What a Spirochaetota XRE-family regulator wants from a nanobody

The target is an XRE family transcriptional regulator from Spirochaetota, and the sequence shown may be one domain of it. The binder is a nanobody, and residues in both chains are numbered straight along the sequences as printed, not by an antibody scheme.

Target sequence: MKNREIGQAIKELRLQKNMTQEELIEKADLSRSQLYYIESGRRTPRLPTIYSICAALELTFLEFVHYLYRYSPTSSTPSISSIDAPGATIG

Starting nanobody sequence: QVQLQESGGGLVEAGGSLRLSCLGSGLFDETIAMGWFRQAPGKEREFVASILFLFDRTNYADSVKGRFTISRDNAKNTVYLQMSSLKPEDTAVYYCAGLRRGQDYVWGQGTQVTVSS

The two are predicted to dock like this:
């Protein structure tokens, strides 16, 4: 559930900016396999990778977390605990 | 089912302006962004502009930056494309597109824009 929500959000935000996976790979300094597994929900990106993706998407980390929270299918469940909660991330 | 309807297309002289509208109806709650694409005869459909609903963040193709503005009506499911300084190469069918939760694009039927020299 957690990886699916994060991967789905990254894909949606990339598509809204009309970015190909290759463009995001280049801007965020990822490998093709990293992004493929992240967007398909097969891997949860680590925090440094999330920061790189946010920078490439021209979003702050806080904006990305707000996007996840706003569009979480389990808004009554602490779905933000499956990524760094706002108070749990120093950075 | 979400449906999109474009309007506002037409014939305009080079240097002129047009405003396109896209009205969304149906199950619109899962739409996270809307955009405009265009297709000239014999060419692939290309991106023009998009707006992300949560933050009203906009994105534009390089060929239209500074000339086109995407916006939305906060009270309605309507997105606008204000086109200024139009050029003959802007001639195309303009399609509204909605990006839905879960990655399904929804497309309108298109509206013709013709820019005469």
């Amino acid at each position: 559930m957690k990886n699916r929500e994060i991967g789905q959000a990254i894909k949606e935000l990339r598509l809204q900016k009309n970015m190909t996976q290759e463009e995001l790979i280049e801007k965020a300094d990822l490998s093709r396999s990293q992004l493929y597994y992240i967007e398909s929900g097969r891997r949860t990106p680590r925090l440094p990778t999330i920061y790189s993706i946010c920078a490439a998407l021209e979003l702050t980390f806080l904006e990305f977390v707000h996007y996840l929270y706003r569009y979480s299918p389990t808004s009554s469940t602490p779905s933000i605990s499956s990524i760094d909660a706002p108070g749990a991330t120093i950075g | 089912q979400v449906q999109l309807q474009e309007s506002g297309g037409g014939l305009v002289e080079a240097g002129g302006s047009l405003r396109l509208s896209c009205l969304g109806s149906g199950l619109f709650d899962e739409t996270i962004a809307m955009g405009w694409f265009r297709q000239a005869p014999g060419k692939e459909r290309e991106f023009v502009a998009s707006i992300l609903f949560l933050f009203d963040r906009t994105n534009y193709a390089d060929s239209v930056k500074g000339r086109f503005t995407i916006s939305r009506d906060n009270a309605k499911n309507t997105v606008y494309l204000q086109m200024s300084s139009l050029k003959p190469e802007d001639t195309a069918v303009y399609y509204c597109a909605g990006l839905r939760r879960g990655q399904d694009y929804v497309w309108g039927q298109g509206t013709q824009v013709t820019v005469s020299s």

The structures here are predicted, and every verdict on binding comes from scoring the interfaces in those predictions, not from a laboratory measurement.

Problem: Leu52 sits in CDR2 of the nanobody, where its side chain packs against Leu13 and Gln16 of the target. The first mutant carries Leu52→Val, which keeps the side chain greasy but makes it shorter. Does the contact survive?

Solution: It underperforms the starting design in silico by a wide margin, so the starting design remains the running best. The model no longer settles on a placement it can trust, so there are no new contacts to read. Since both residues are greasy, the likely issue is the size or shape of the side chain, not its polarity.

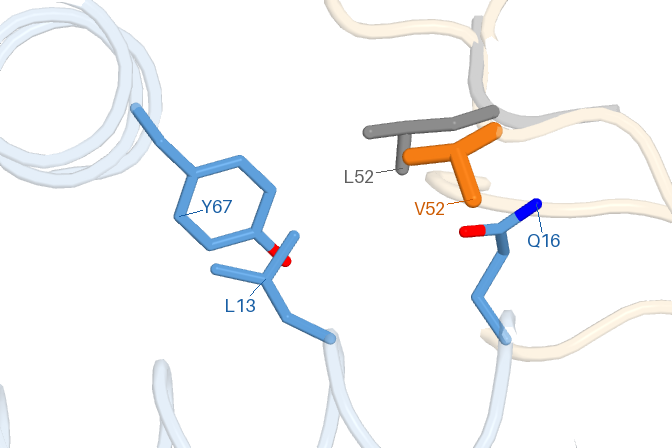
Close-up of Leu52→Val laid onto the earlier design's pose, with the old side chain in gray, the new one in orange and target residues Leu13, Gln16 and Tyr67 in blue. Dashes in these pictures mark polar contacts in a single prediction; the text counts only contacts that most of the models share.

Problem: Leu54, also in CDR2, packs against Tyr67, Arg70 and Tyr71 of the target. Leu54→Phe swaps a compact greasy side chain for a flat aromatic ring. With two tyrosines close by, does the ring suit this spot?

Solution: This mutant, too, falls far behind the running best in silico and is not kept. The prediction again gives no dependable placement, so the fate of the ring is unknown. Phenylalanine is bulkier than leucine, and crowding is a plausible reason.

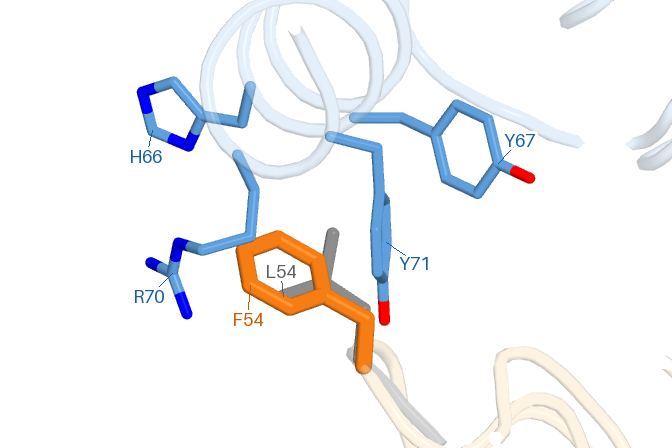
Close-up of Leu54→Phe laid onto the earlier design's pose, with target residues His66, Tyr67, Arg70 and Tyr71.

Problem: Arg100 lies in CDR3 and comes only marginally near Glu12 of the target. Arg100→Lys keeps the positive charge on a different side chain. Does such a small change at the edge matter?

Solution: The mutant outperforms the starting design in silico, and Lys100 is carried forward in the new running best. Yet the lysine makes no lasting contact with the target. Charge is unchanged and no contact is gained here, so the contacts don't explain the improvement.

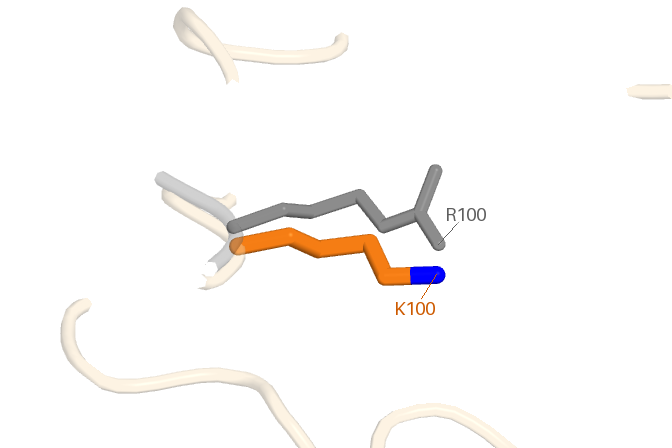
Close-up of Arg100→Lys, with no target residue close enough to be drawn.

Problem: Ile32 in CDR1 packs against Glu12 and Tyr71 of the target. Ile32→Val trims the side chain by one carbon and leaves it greasy. Is the smaller residue enough?

Solution: In silico, this replacement outperforms the running best, so Val32 joins Lys100 in the design. Val32 touches Glu12 and Tyr71 as before and also reaches Tyr67, while the nanobody's Tyr105 now packs on the target's Leu15. Valine preserves the greasy character that suits the tyrosines, but why it should do better than isoleucine is less clear.

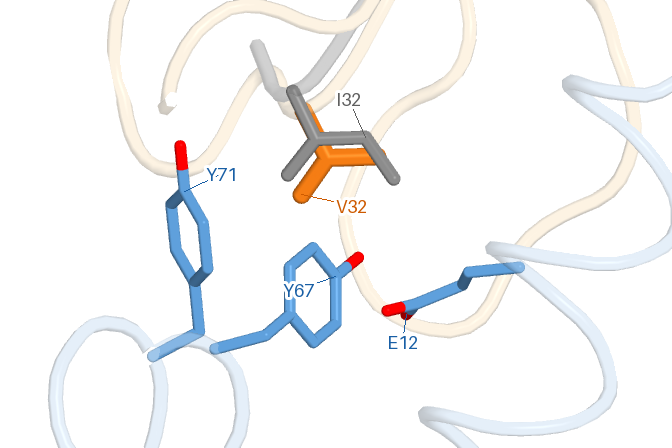
Close-up of Ile32→Val, with target residues Glu12, Tyr67 and Tyr71.

Problem: Gln103 in CDR3 makes only slight contact with the target's Leu15. Gln103→Gly removes the side chain altogether. What happens when this part of the loop is stripped bare?

Solution: The glycine mutant outperforms the running best in silico and replaces it, so the design now holds Val32, Lys100 and Gly103. Gly103 lies near Lys11, Glu12 and Leu15, though only marginally. Nearby, the nanobody's Asp104 gives up a salt bridge with Lys11, and Tyr105 stops packing on Leu15. A better predicted result alongside lost contacts is something the contact record cannot account for.

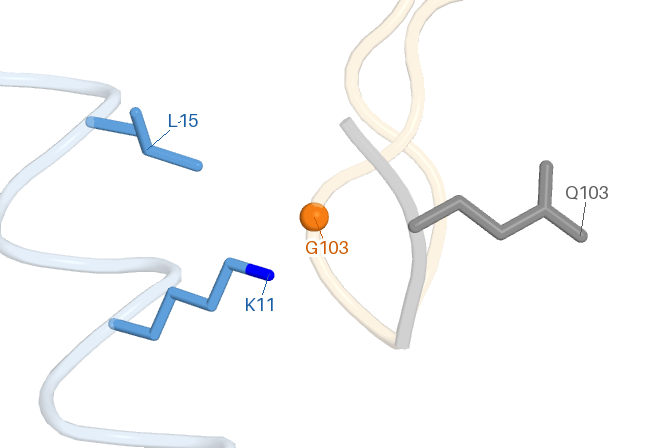
Close-up of Gln103→Gly, with target residues Lys11 and Leu15.

Problem: Asn59, near the end of CDR2, packs on the target's Lys17, and its side chain hydrogen-bonds to that residue's backbone. Asn59→Arg brings in a long, positively charged side chain. Can it find a better partner?

Solution: It does find one, a salt bridge with the target's Glu58, but the mutant still underperforms in silico and the running best stands. Arg59 packs on Lys17 while placing a like charge close to it. The neighboring Arg57 of the nanobody also rearranges: it gains a salt bridge with Glu63 and a side-chain hydrogen bond to the backbone of Glu58, but loses its packing on Lys17, its bond to the backbone of Leu57 and one of its hydrogen bonds to Gln16. Repulsion between Arg59 and Lys17 probably contributes to the weaker prediction.

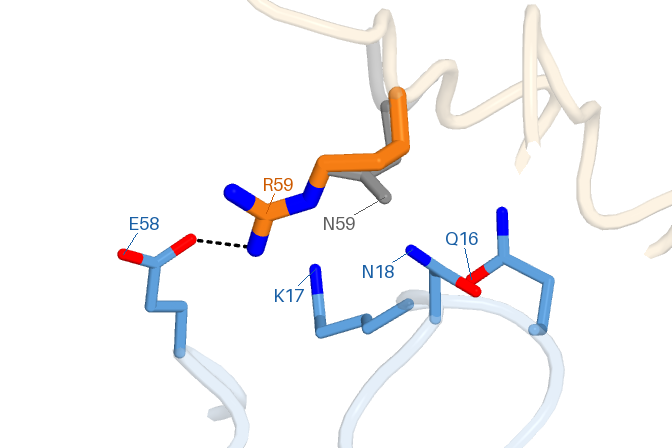
Close-up of Asn59→Arg, with target residues Gln16, Lys17, Asn18 and Glu58.

Problem: Leu54→Phe returns, now on a running best with three replacements. In this design Leu54 packs against His66, Tyr67, Arg70 and Tyr71 of the target. Does the new background make room for the ring?

Solution: Only in part. This time the model yields a readable interface, but the mutant underperforms the running best in silico and is set aside. Phe54 still packs on His66, Tyr67 and Arg70 but loses Tyr71. Around it, Leu52 picks up Tyr67, while Val32 loses Tyr67, Phe55 loses His66 and Arg57 loses Leu59. The larger ring may be disturbing its neighbors.

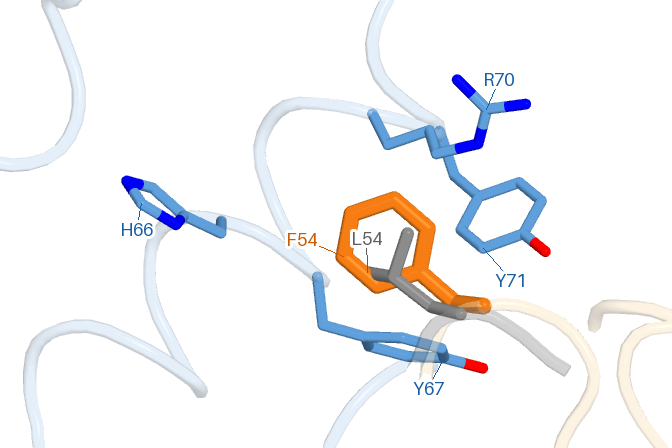
Close-up of Leu54→Phe, with target residues His66, Tyr67, Arg70 and Tyr71.

Problem: Leu52 still packs on the target's Leu13 and Gln16. Leu52→Ile keeps the number of carbons and the greasiness, and changes only where the side chain branches. Is that close enough?

Solution: Far from it, according to the model: the mutant underperforms heavily in silico, and Leu52 stays. Ile52 touches Gln16 and Tyr67 but no longer Leu13, and the whole nanobody shifts on the target. With size and polarity matched, the shape of the side chain is the likeliest culprit, which also fits the result for valine here.

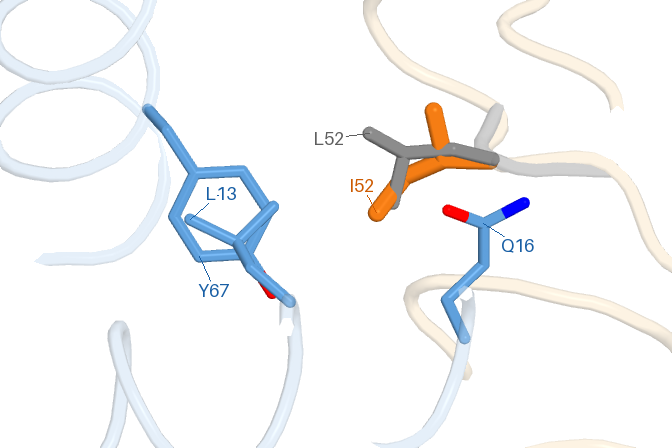
Close-up of Leu52→Ile, with target residues Leu13, Gln16 and Tyr67.

Problem: At position 54, the leucine spans His66, Tyr67, Arg70 and Tyr71 of the target. Leu54→Ala cuts it back to a single methyl group. How much of the predicted binding depends on that reach?

Solution: Little, it seems. The alanine mutant performs on a par with the running best in silico, so nothing is carried forward. Ala54 keeps only the contact with Tyr67, and the nanobody's Leu52 gains one with the same tyrosine. A small greasy residue is apparently tolerated here, even though it touches less.

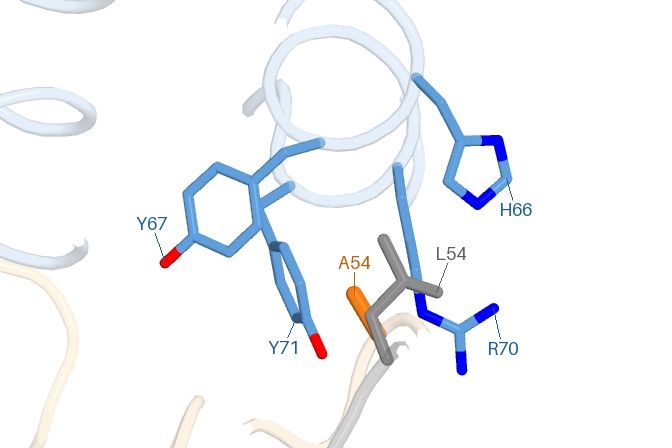
Close-up of Leu54→Ala, with target residues His66, Tyr67, Arg70 and Tyr71.

Problem: Val32, which entered earlier, now packs on Tyr67 and Tyr71 of the target. Val32→Ile restores the original residue in a design that also has Lys100 and Gly103. Does going back undo the gain?

Solution: No, the two are about level in silico, and the running best keeps Val32. Ile32 packs on Tyr71 but not Tyr67, and the nanobody's Leu99 loses its contact with Glu12. Both side chains are greasy and close in size, which probably explains why either serves. The earlier advantage of valine may therefore depend on the rest of the design.

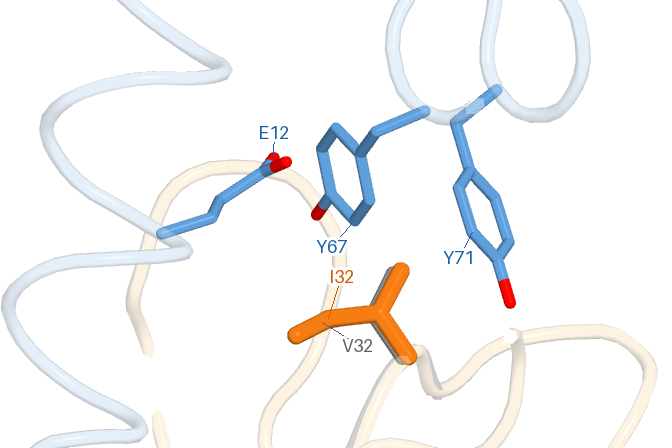
Close-up of Val32→Ile, with target residues Glu12, Tyr67 and Tyr71.

Problem: Phe55 in CDR2 packs on Leu59, Glu63 and His66 of the target. Phe55→Asn exchanges a large aromatic ring for a small polar side chain. Can polarity stand in for bulk?

Solution: The prediction says no, and strongly: this mutant underperforms the running best by a large margin in silico and is dropped. No reliable placement emerges, so new contacts can't be described. Asparagine offers much less greasy surface to Leu59, a likely part of the loss.

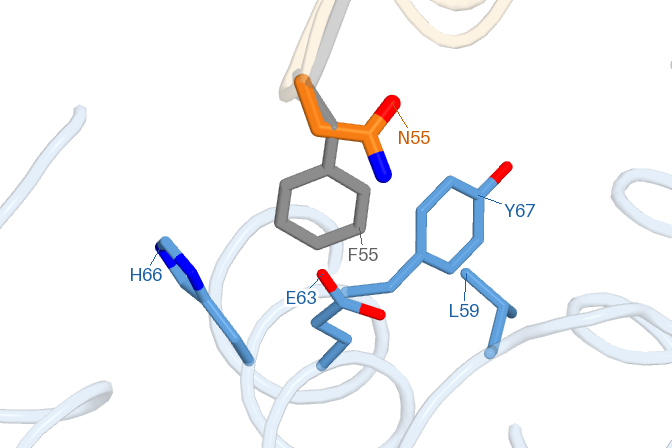
Close-up of Phe55→Asn laid onto the earlier design's pose, with target residues Leu59, Glu63, His66 and Tyr67.

Problem: Ile51 in CDR2 only grazes the target's Gln16. Ile51→Val removes one carbon. Is anything felt across the interface?

Solution: Hardly. The mutant matches the running best in silico, and Ile51 is retained. Val51 has the same marginal contact with Gln16, as might be expected from two similar greasy residues at the fringe.

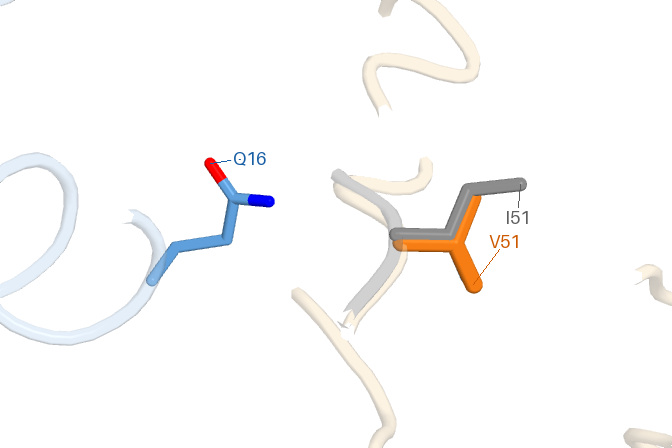
Close-up of Ile51→Val, with target residue Gln16.

Problem: Leu99 in CDR3 packs on Glu12, Leu15 and Gln16 of the target. Leu99→Lys gives up a greasy side chain for a positively charged one, with the negative Glu12 within reach. Is the trade worthwhile?

Solution: The lysine mutant underperforms badly in silico, leaving the running best unchanged. The model finds no trustworthy way to dock it, so whether Lys99 ever meets Glu12 can't be told. A charged group is a poor match for Leu15, which may outweigh any attraction to the glutamate.

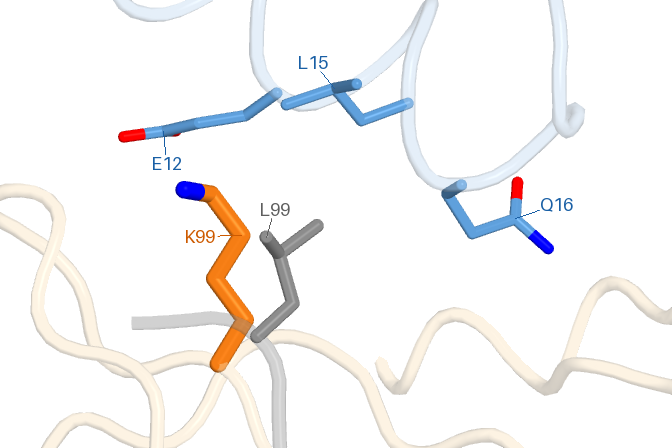
Close-up of Leu99→Lys laid onto the earlier design's pose, with target residues Glu12, Leu15 and Gln16.

Problem: Arg101 in CDR3 forms a salt bridge with the target's Glu12, packs on Glu12 and Tyr71, and uses its side chain to hydrogen-bond to the backbone of Tyr71. Arg101→Asn stays polar but is shorter and uncharged. Is polarity sufficient?

Solution: Apparently not, as the mutant lands far below the running best in silico, and Arg101 stays. The predicted placement is too uncertain to show what Asn101 touches. Asparagine has no charge with which to pair with Glu12, a probable reason for the drop.

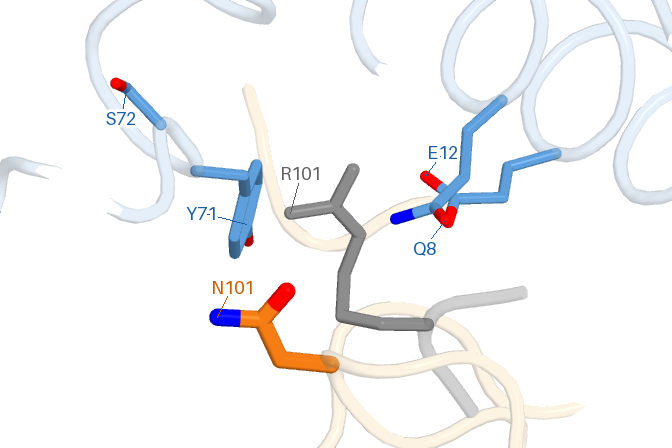
Close-up of Arg101→Asn laid onto the earlier design's pose, with target residues Gln8, Glu12, Tyr71 and Ser72.

Problem: Arg57 in CDR2 is bonded to the target in several ways. Its backbone and its side chain both hydrogen-bond to Gln16, its side chain also bonds to the backbone of Leu57, and it packs on Lys17 and Leu59. Arg57→Ile leaves a greasy, uncharged side chain. Can packing alone hold this site?

Solution: In silico, the mutant underperforms the running best by a wide margin and goes no further. The docking is left unresolved, so any remaining contacts are unknown. Isoleucine's side chain cannot form hydrogen bonds, and that loss likely matters.

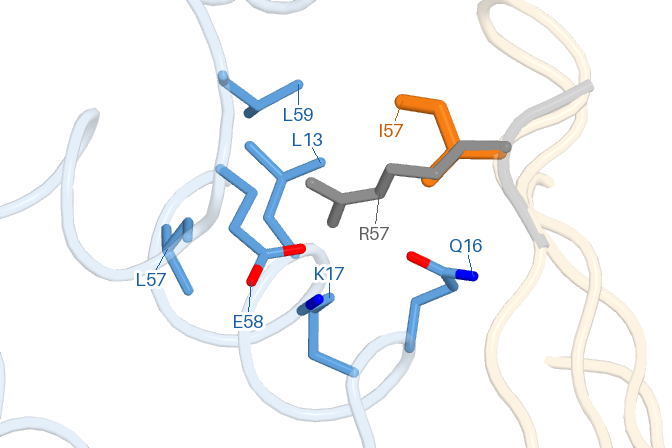
Close-up of Arg57→Ile laid onto the earlier design's pose, with target residues Leu13, Gln16, Lys17, Leu57, Glu58 and Leu59.

Problem: Arg101, with its salt bridge to Glu12 and its packing on Tyr71, is replaced again, this time as Arg101→Phe. The ring could in principle pack against the target's tyrosine. Can aromatic bulk substitute for charge?

Solution: This version also underperforms severely in silico, and the running best keeps its arginine. As no firm pose is predicted, contact between Phe101 and Tyr71 remains speculation. Phenylalanine, like asparagine, cannot make the charge pair with Glu12, so the same inference covers both.

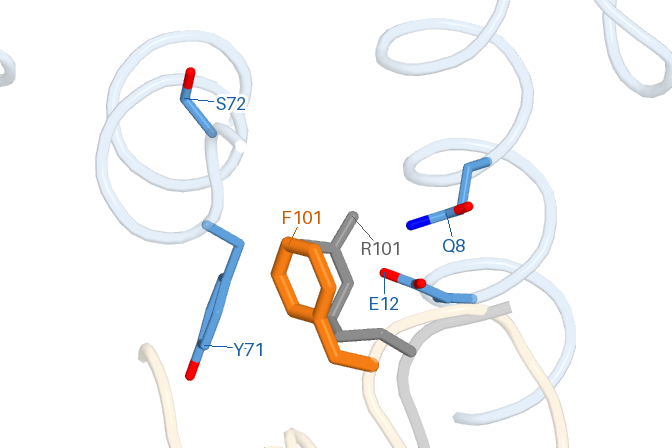
Close-up of Arg101→Phe laid onto the earlier design's pose, with target residues Gln8, Glu12, Tyr71 and Ser72.

Problem: Leu54 packs among His66, Tyr67, Arg70 and Tyr71 of the target. Leu54→Lys has length to spare but ends in a positive charge. How does that sit in this neighborhood?

Solution: Poorly, by the model's account. The mutant underperforms the running best by a large margin in silico, and Leu54 is kept. No dependable set of contacts can be read from the prediction. Repulsion from the positively charged Arg70 is a reasonable suspect.

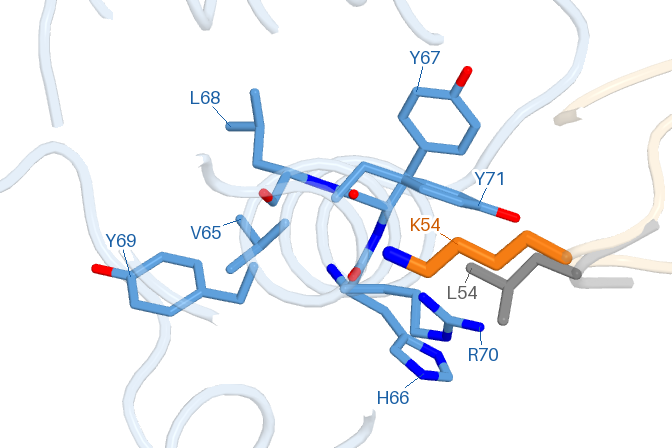
Close-up of Leu54→Lys laid onto the earlier design's pose, with target residues Val65, His66, Tyr67, Leu68, Tyr69, Arg70 and Tyr71.

The overall best is therefore the design carrying Arg100→Lys, Ile32→Val and Gln103→Gly, which outperforms the starting nanobody by a large margin in silico.

Final nanobody sequence: QVQLQESGGGLVEAGGSLRLSCLGSGLFDETVAMGWFRQAPGKEREFVASILFLFDRTNYADSVKGRFTISRDNAKNTVYLQMSSLKPEDTAVYYCAGLKRGGDYVWGQGTQVTVSS

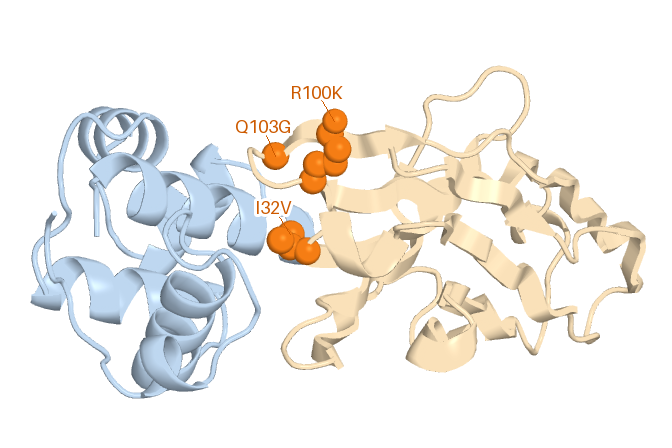
The whole final complex, with the target in pale blue, the nanobody in pale orange and the side chains that differ from the start as orange spheres.

What does this target want from a binder? The predictions favor a greasy core flanked by well-placed arginines. Position 52 asks for leucine itself, since valine and isoleucine both fail there. Position 55 favors a large aromatic over a small polar residue, and position 99 a greasy residue over a charged one. Position 54 accepts leucine or alanine, but phenylalanine does worse in two backgrounds and lysine much worse. Position 32 takes valine or isoleucine, with valine ahead in one background only.

Arginine is favored at 101, opposite Glu12, and at 57, where it bonds with Gln16 and the backbone of Leu57. At 59, asparagine is preferred to arginine beside Lys17. Lysine at 100 and glycine at 103 are also predicted to help, for reasons the contacts leave open. The changes to avoid are extra positive charge near Lys17 or Arg70, loss of the arginine facing Glu12, and reshaping the leucine at 52.